Designing a minibinder against a BadM/Rrf2 family regulator

Our target was a BadM/Rrf2 family transcriptional regulator from Pseudomonadota, or possibly one domain of it. Its site spanned helices, strands and loops, with nonpolar side chains lying among positively charged ones.

The target sequence: MQLTAHTDYALRVLIYLTINTEKLVTITELAEFFGVSRNHLVKVVHKLGIKGFVQTVRGKGGGIRLSRPAREISVGNVVREVEGRFQMAECFNPKKQGHCALQTNCGLIGLLGGALEQFLQTLDKAVLSDLVPGPVPGGLDAVPPKQG

The starting minibinder, 76 residues long: DNPYDDFYDIAEEIAEELEEENYEIPFYYFDEDDNRFVLAAINEDNGAVDFLDLPLGLSRREIRRRMRRFVRDFKQ

Here is the predicted structure of the unmutated complex.
């Protein structure tokens, strides 16, 4: 199973904002950090804004921030709001109805649906703050030298 | 005649005008999920971003008025 690139970067943007809470983050900064086009990120940020996960601030010193504390942002909710419809197989696509040779009483649809529900329930156990890496000694870019 | 063309034509005009300044309209598109036109603006001096969302059915004149107001407000 693979989340869409849109949802993947939505989560990455939110994690980045969680780490960088002391400043407003710019779209240029995000594009440079993630190595992706501004076009893609602006659409991601817009969706996150409509869904109430981020705020944009205009003017000098403007940028993007979380709309509420990371500890209050459910990971499962982010994925549901941004991903929308999950299509794990062709038979989940309404336009593909009738193309499968196993047309009647297909157990695969039921099995995949159950797996999807468990996937979302797992994400429901986490908030955005749970996804932040642990403290990095010596600064954000540093890795401590090995002893020895 | 096509309201999609009106939005894109005006957005291109404004984007071209802003290329001579430190502001950018990186893109504009139709959001199929939310059934709205979206125009994004970036302030190149500070990297700020904001959005203008327009419904379907606006006249060409109203689209232009709202986009120009948005750009003017965003520059401040």
């Amino acid at each position: 199973m693979q989340l869409t690139a849109h949802t993947d970067y939505a989560l990455r943007v939110l994690i980045y904002l969680t780490i960088n809470t002391e400043k407003l983050v710019t779209i240029t900064e995000l594009a440079e950090f993630f190595g992706v086009s501004r076009n893609h990120l602006v659409k991601v940020v817009h969706k996150l804004g409509i869904k109430g996960f981020v705020q944009t601030v205009r003017g000098k010193g403007g940028g993007i921030r979380l709309s509420r504390p990371a500890r209050e942002i459910s990971v499962g909710n982010v994925v549901r709001e941004v991903e929308g419809r999950f299509q794990m197989a062709e038979c989940f696509n309404p336009k593909k109805q009738g193309h499968c040779a196993l047309q009647t009483n297909c157990g695969l649809i039921g099995l995949l649906g159950g797996a999807l529900e468990q996937f979302l329930q797992t994400l429901d156990k986490a908030v955005l703050s749970d996804l932040v890496p642990g403290p990095v000694p010596g600064g954000l870019d540093a890795v401590p030298p090995k002893q020895g | 005649d096509n309201p999609y063309d009106d939005f894109y034509d005006i957005a291109e005009e404004i984007a071209e005008e802003l290329e001579e300044e430190n502001y950018e309209i990186p893109f504009y598109y139709f959001d199929e999920d939310d059934n709205r036109f979206v125009l994004a603006a970036i302030n190149e001096d500070n990297g700020a971003v904001d959005f203008l969302d327009l419904p379907l059915g606006l006249s060409r004149r109203e689209i232009r008025r709202r986009m120009r107001r948005f750009v003017r407000d965003f520059k401040q």

Every structure and every effect on binding here was computed rather than measured, so take each as a plausible guess.

At the outset, the binder's third strand laid V49 against target I27 and I64, and F51 against target V42, V45, H46 and T56. Acidic binder residues paired with target R38, K47 and R58. A script chose the mutations, and each mutant was compared with the parent sequence, meaning the best design up to that point.

1. We began with D to Q at position 53, on the third strand, and the mutant ranked worse. The aspartate had hydrogen-bonded to target H46. With glutamine, the binder could not be placed reliably, so we had no new contacts to inspect. Perhaps the histidine preferred a short, negatively charged partner.

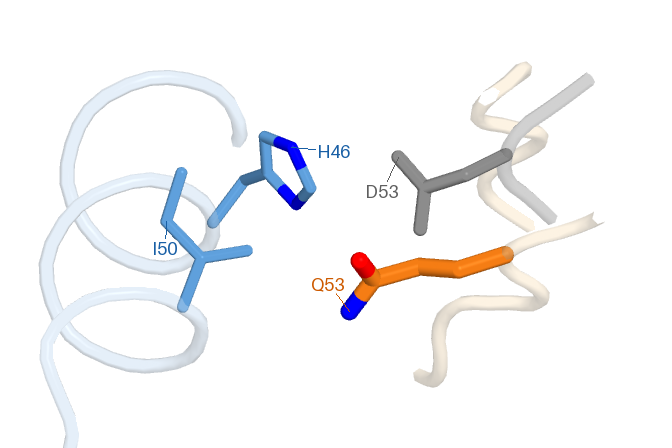
D to Q at position 53 near target H46 and I50, with the old side chain gray, the new one orange and target residues blue. Here and below, any dashes link polar atoms that lie close in one sampled model; the text follows the consensus of the predictions, so the two can differ.

2. F to D at position 30, in a loop, scored far above the parent sequence. The phenylalanine had no lasting contact, and the aspartate only grazed target H46 and K47. Nearby, binder Y28 settled against target K43 and binder E32 paired with target K47, while binder F27 left target V42 and K43. An acid probably suited this positive neighborhood and helped the loop rearrange. This mutant became the parent sequence.

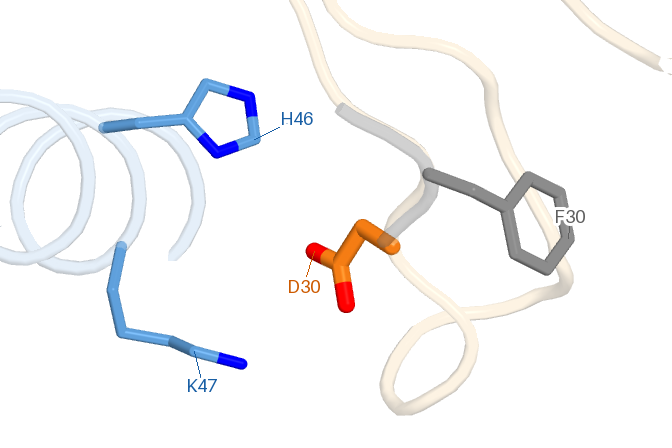
F to D at position 30, with target H46 and K47.

3. N to L at position 46, in another loop, was predicted to be severely damaging. The asparagine had hydrogen-bonded to the backbone of target G59. A leucine side chain cannot do that, and it rested on target K60 instead. Binder Y28 and E32 also ceded their target partners to neighboring residues, so the missing bond may have been only part of the cost.

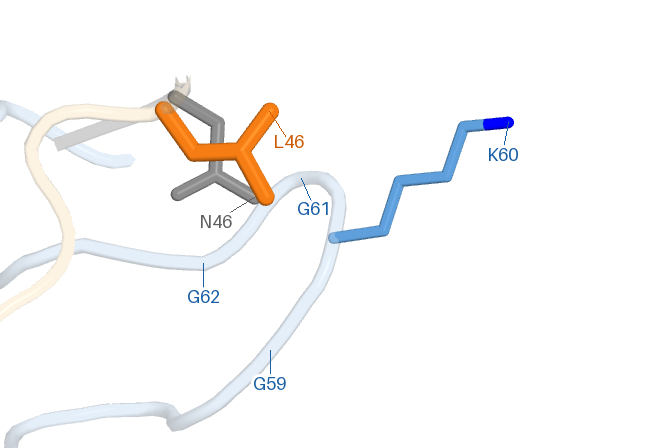
N to L at position 46, beside the target loop from G59 to G62.

4. With F to W at position 74, in the second helix, the ranking was essentially unchanged. The phenylalanine had leaned on target R58, whereas the larger tryptophan found no stable partner. Contacts along the first strand were reshuffled, and binder E24 lost its salt bridge to target R38. Gains may have offset losses, and we stayed with phenylalanine.

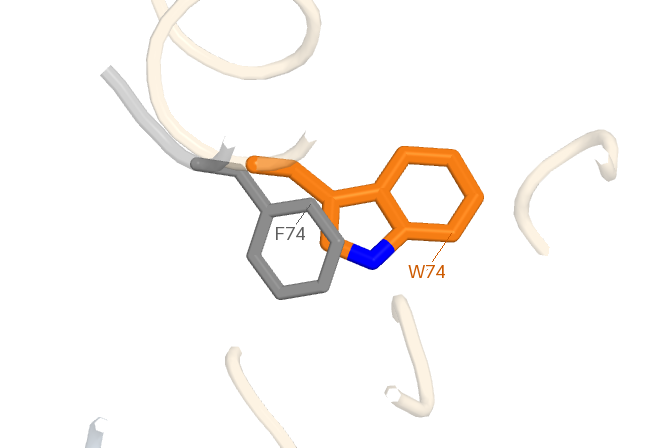
F to W at position 74, with the old binder overlaid on the new pose and no target residue near enough to draw.

5. This mutant combined E to Y at position 19, P to I at position 26, E to D at position 32 and D to P at position 34, and it outperformed the parent sequence in silico. On the first strand, proline 26 had touched target V42, while isoleucine reached target R38 and N39 as well. The shorter acid at loop position 32 kept the salt bridge to target K47 and also lay against it. Helix position 19 and loop position 34 had no persistent contact before or after. The isoleucine's wider coverage was a plausible contributor, though it was never tested alone. All four were carried forward.

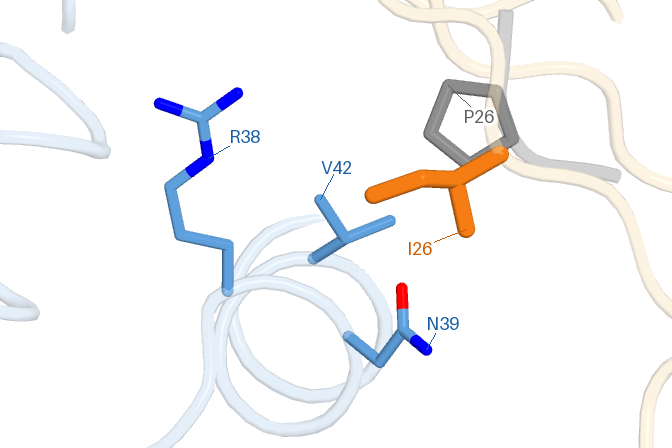
P to I at position 26, with target R38, N39 and V42.

6. A to T at position 48, on the third strand, was predicted to be advantageous. Both residues sat against target G62, but now binder G47 formed a backbone-to-backbone hydrogen bond with target I27, and binder I42 met that same residue. Threonine favors extended strands, so it may have steadied this edge. It joined the parent sequence.

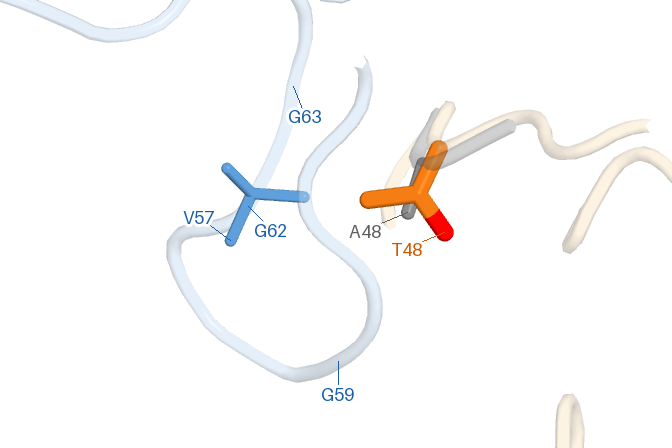
A to T at position 48, with target V57, G59, G62 and G63.

7. Together, E to D at position 24, I to A at position 26, L to V at position 39 and G to D at position 47 ranked far worse. The shortened first-strand residues lost their hold on target R38, N39 and V42, while position 39, on the second strand, remained out of contact. Binder D47 hydrogen-bonded to target T26 and T28 and paired with target R38, but the glycine's backbone bond to target I27 was gone. Apparently the new polar contacts could not repay the combined losses.

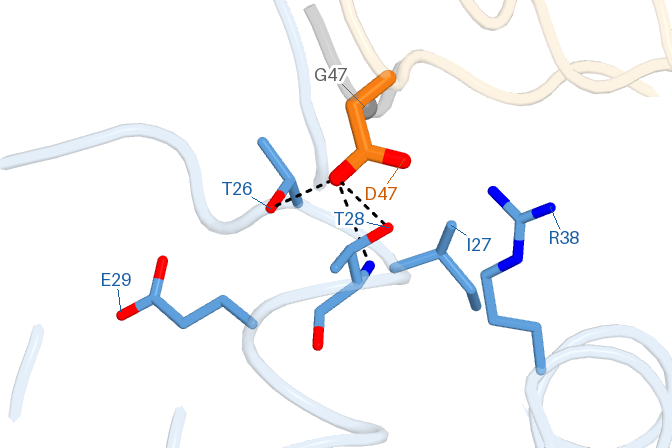
G to D at position 47, with target T26, I27, T28 and R38.

8. Y to F at position 28, R to L at position 36, I to L at position 42 and F to N at position 51 jointly scored far below the parent sequence. Binder F51 had covered target V42, V45 and H46, and the small, polar asparagine kept only the histidine. The ring at position 28 traded target V42 for H46, while second-strand positions 36 and 42 changed their contacts little. Uncovering the target's valines was a likely cost, although the mutations could not be separated.

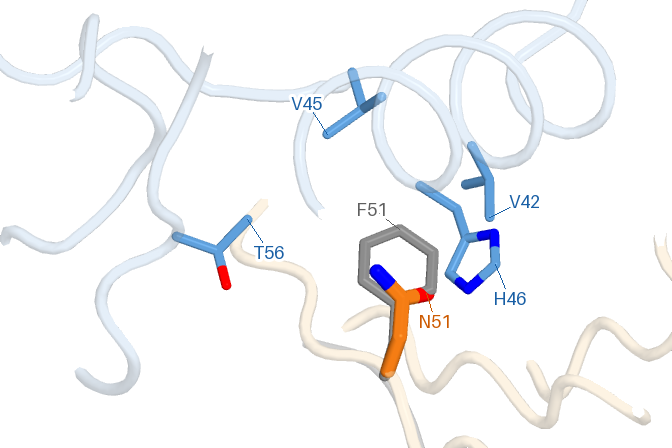
F to N at position 51, with target V42, V45, H46 and T56.

9. A mutant carrying E to D at position 24, I to S at position 42, D to S at position 50 and F to Y at position 51 underperformed badly in silico. Binder D24 still paired with target R38, and binder S42 hydrogen-bonded to that arginine but abandoned target I27. On the third strand, serine 50 gave up the aspartate's hydrogen bond to target T56 and salt bridge to target R58. Tyrosine 51 kept the ring's packing and added hydrogen bonds to the target backbone. The losses at the serines may have outweighed those additions.

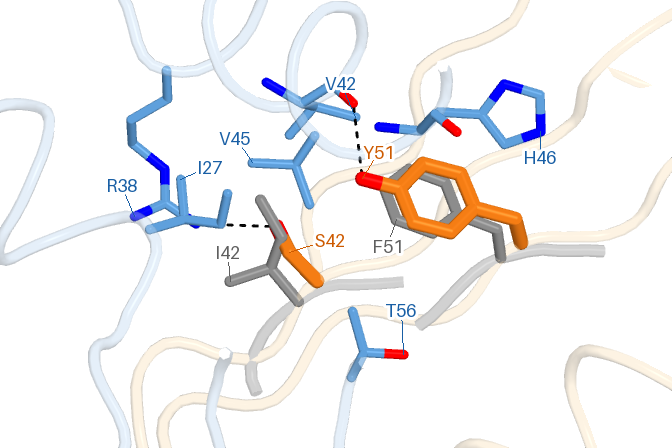
F to Y at position 51 and I to S at position 42, with target I27, R38, V42, V45 and H46.

10. D to H at position 53 ranked far worse. Histidine still hydrogen-bonded to target H46, but its packing shifted from that residue to target I50. So a hydrogen bond alone seemed insufficient. As with glutamine, the aspartate's charge or compact size may have been what was missing.

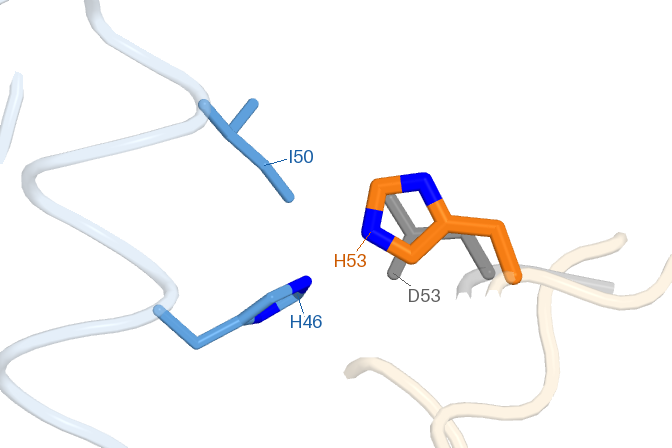
D to H at position 53, with target H46 and I50.

11. Y to F at position 8, I to V at position 10, Y to L at position 29 and L to K at position 56 scored about level with the parent sequence. These positions lay in the first helix, the first strand and a loop. None engaged the target consistently in either form, which probably explained the tie. They were not kept.

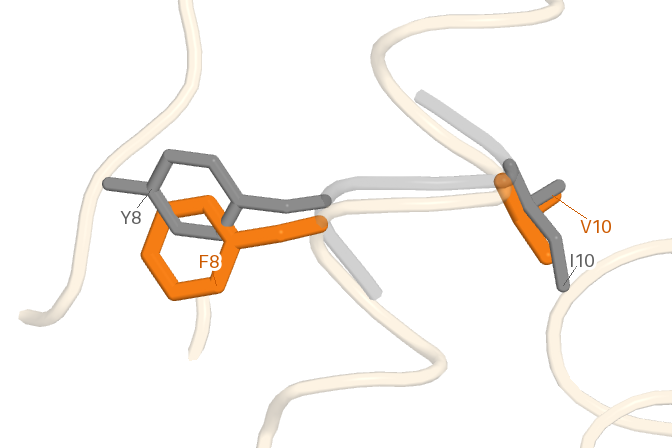
Y to F at position 8 and I to V at position 10, with no target residue close enough to show.

12. I to Y at position 42 was predicted to be damaging. Tyrosine retained the packing against target I27 and R38 and added a hydrogen bond to target T28. However, the arginine lost its contact with binder I26 and its salt bridge with binder E44, suggesting that the bulky ring disturbed its surroundings.

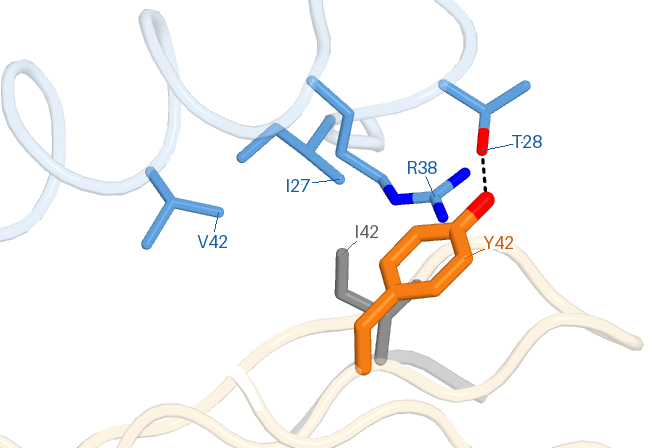
I to Y at position 42, with target I27, T28, R38 and V42.

13. A to V at position 40, N to D at position 46, D to E at position 50 and F to S at position 51 gave a mutant that scored far below the parent sequence. The original residues had gripped both the target helix, at V42, V45 and H46, and the target stretch containing T56, R58 and G59. No dependable arrangement of the complex emerged afterward. Losing the ring at position 51 may have mattered, but we could not single it out.

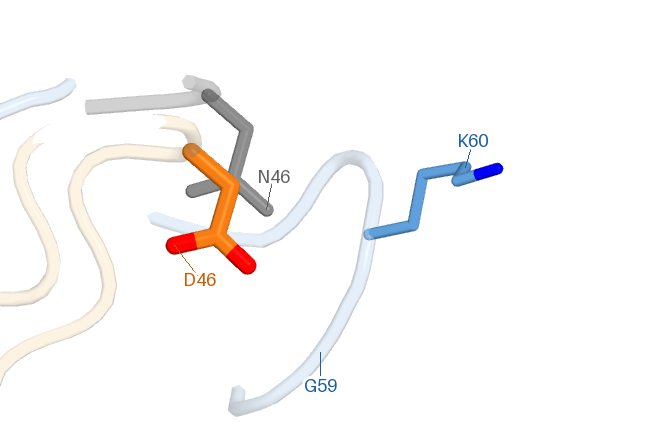
N to D at position 46, with target G59 and K60.

14. R to I at position 36 was predicted to be tolerated, with no real change in rank. The arginine had merely brushed target H46 and I50, and isoleucine made no regular contact, so the position looked peripheral. A backbone hydrogen bond between binder D73 and target R58 also disappeared without evident cost. The parent sequence stayed as it was.

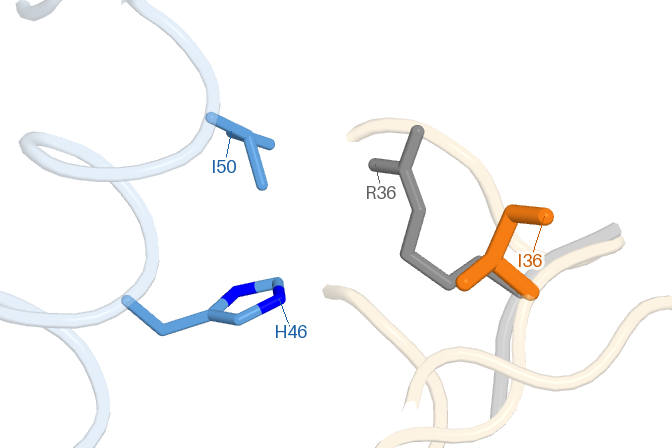
R to I at position 36, with target H46 and I50.

15. After I to V at position 42, the design ranked about the same. Like isoleucine, valine nestled against target I27 and R38, so a compact, branched, nonpolar residue seemed sufficient. Binder A40 lost touch with target V42, which suggested that the same loss in earlier mutants did not by itself explain their decline. Isoleucine was retained.

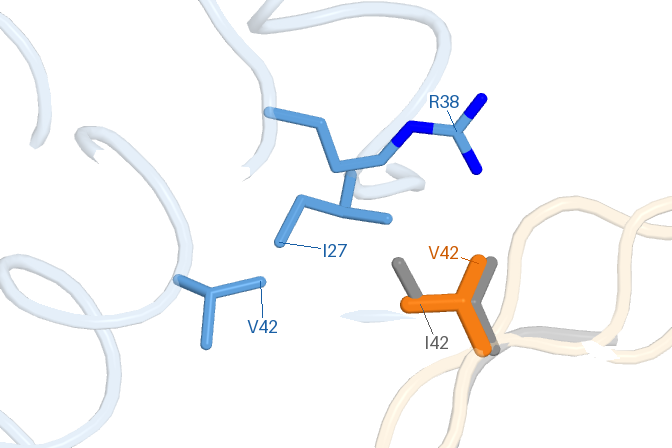
I to V at binder position 42, with target I27, R38 and V42.

16. D to Y at position 53 greatly underperformed the parent sequence in silico. Tyrosine lay against target H46 without the aspartate's hydrogen bond, and binder I26 slipped off target R38. Glutamine, histidine and tyrosine were all larger and lacked the negative charge, so either property could have explained the preference for aspartate.

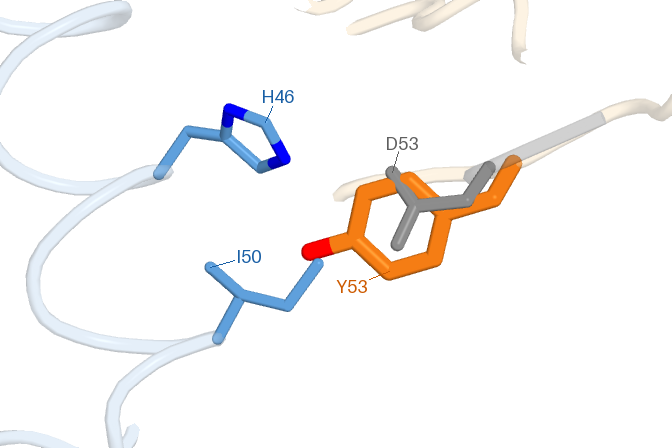
D to Y at position 53, with target H46 and I50.

17. F to Y at position 74 ranked worse. The ring's contact with target R58 vanished, although binder Y28 gained a hydrogen bond to target H46 and binder I42 reached target V42. Tryptophan had lost the same arginine contact without penalty in an earlier parent sequence, so the contacts did not explain this result.

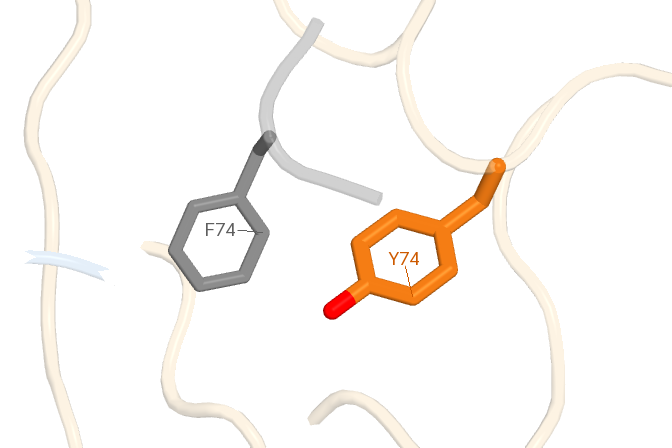
F to Y at position 74, with the old binder overlaid on the new pose and no target residue near enough to draw.

The best design overall was mutant 6, which also carried the mutations of mutants 2 and 5. It ranked far better than the start, and its interface was predicted with confidence.

Its sequence: DNPYDDFYDIAEEIAEELYEENYEIIFYYDDDDPNRFVLAAINEDNGTVDFLDLPLGLSRREIRRRMRRFVRDFKQ

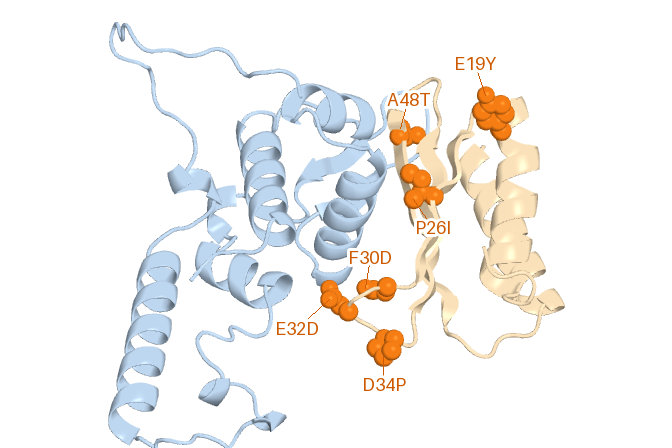
The whole final complex, with the target pale blue, the binder pale orange and side chains that differ from the start as orange spheres.

So what did this target want? The predictions favored nonpolar strand residues over its exposed nonpolar surface: a phenyl ring at binder position 51 on target V42, V45 and H46, valine at 49 on target I27 and I64, and isoleucine or valine at 42 on target I27 and R38. Binder I26 and Y28 extended that cover. They also favored a close fit to the target backbone, with asparagine at binder position 46, glycine at 47 and threonine at 48.

Around that core, the preferred design placed aspartate at binder position 53 for target H46, aspartate at 50 for target T56 and R58, acids at 30 and 32 near target K47, and glutamates at 24 and 44 for target R38. Single mutations supported the choices at 30, 42, 46, 48 and 53, and phenylalanine over tyrosine at 74; the rest relied on modelled contacts or combined mutations. The predictions argued against a bulky ring at 42, leucine at 46, larger nonacidic residues at 53, and combinations that stripped away nonpolar packing, even when new hydrogen bonds appeared in its place.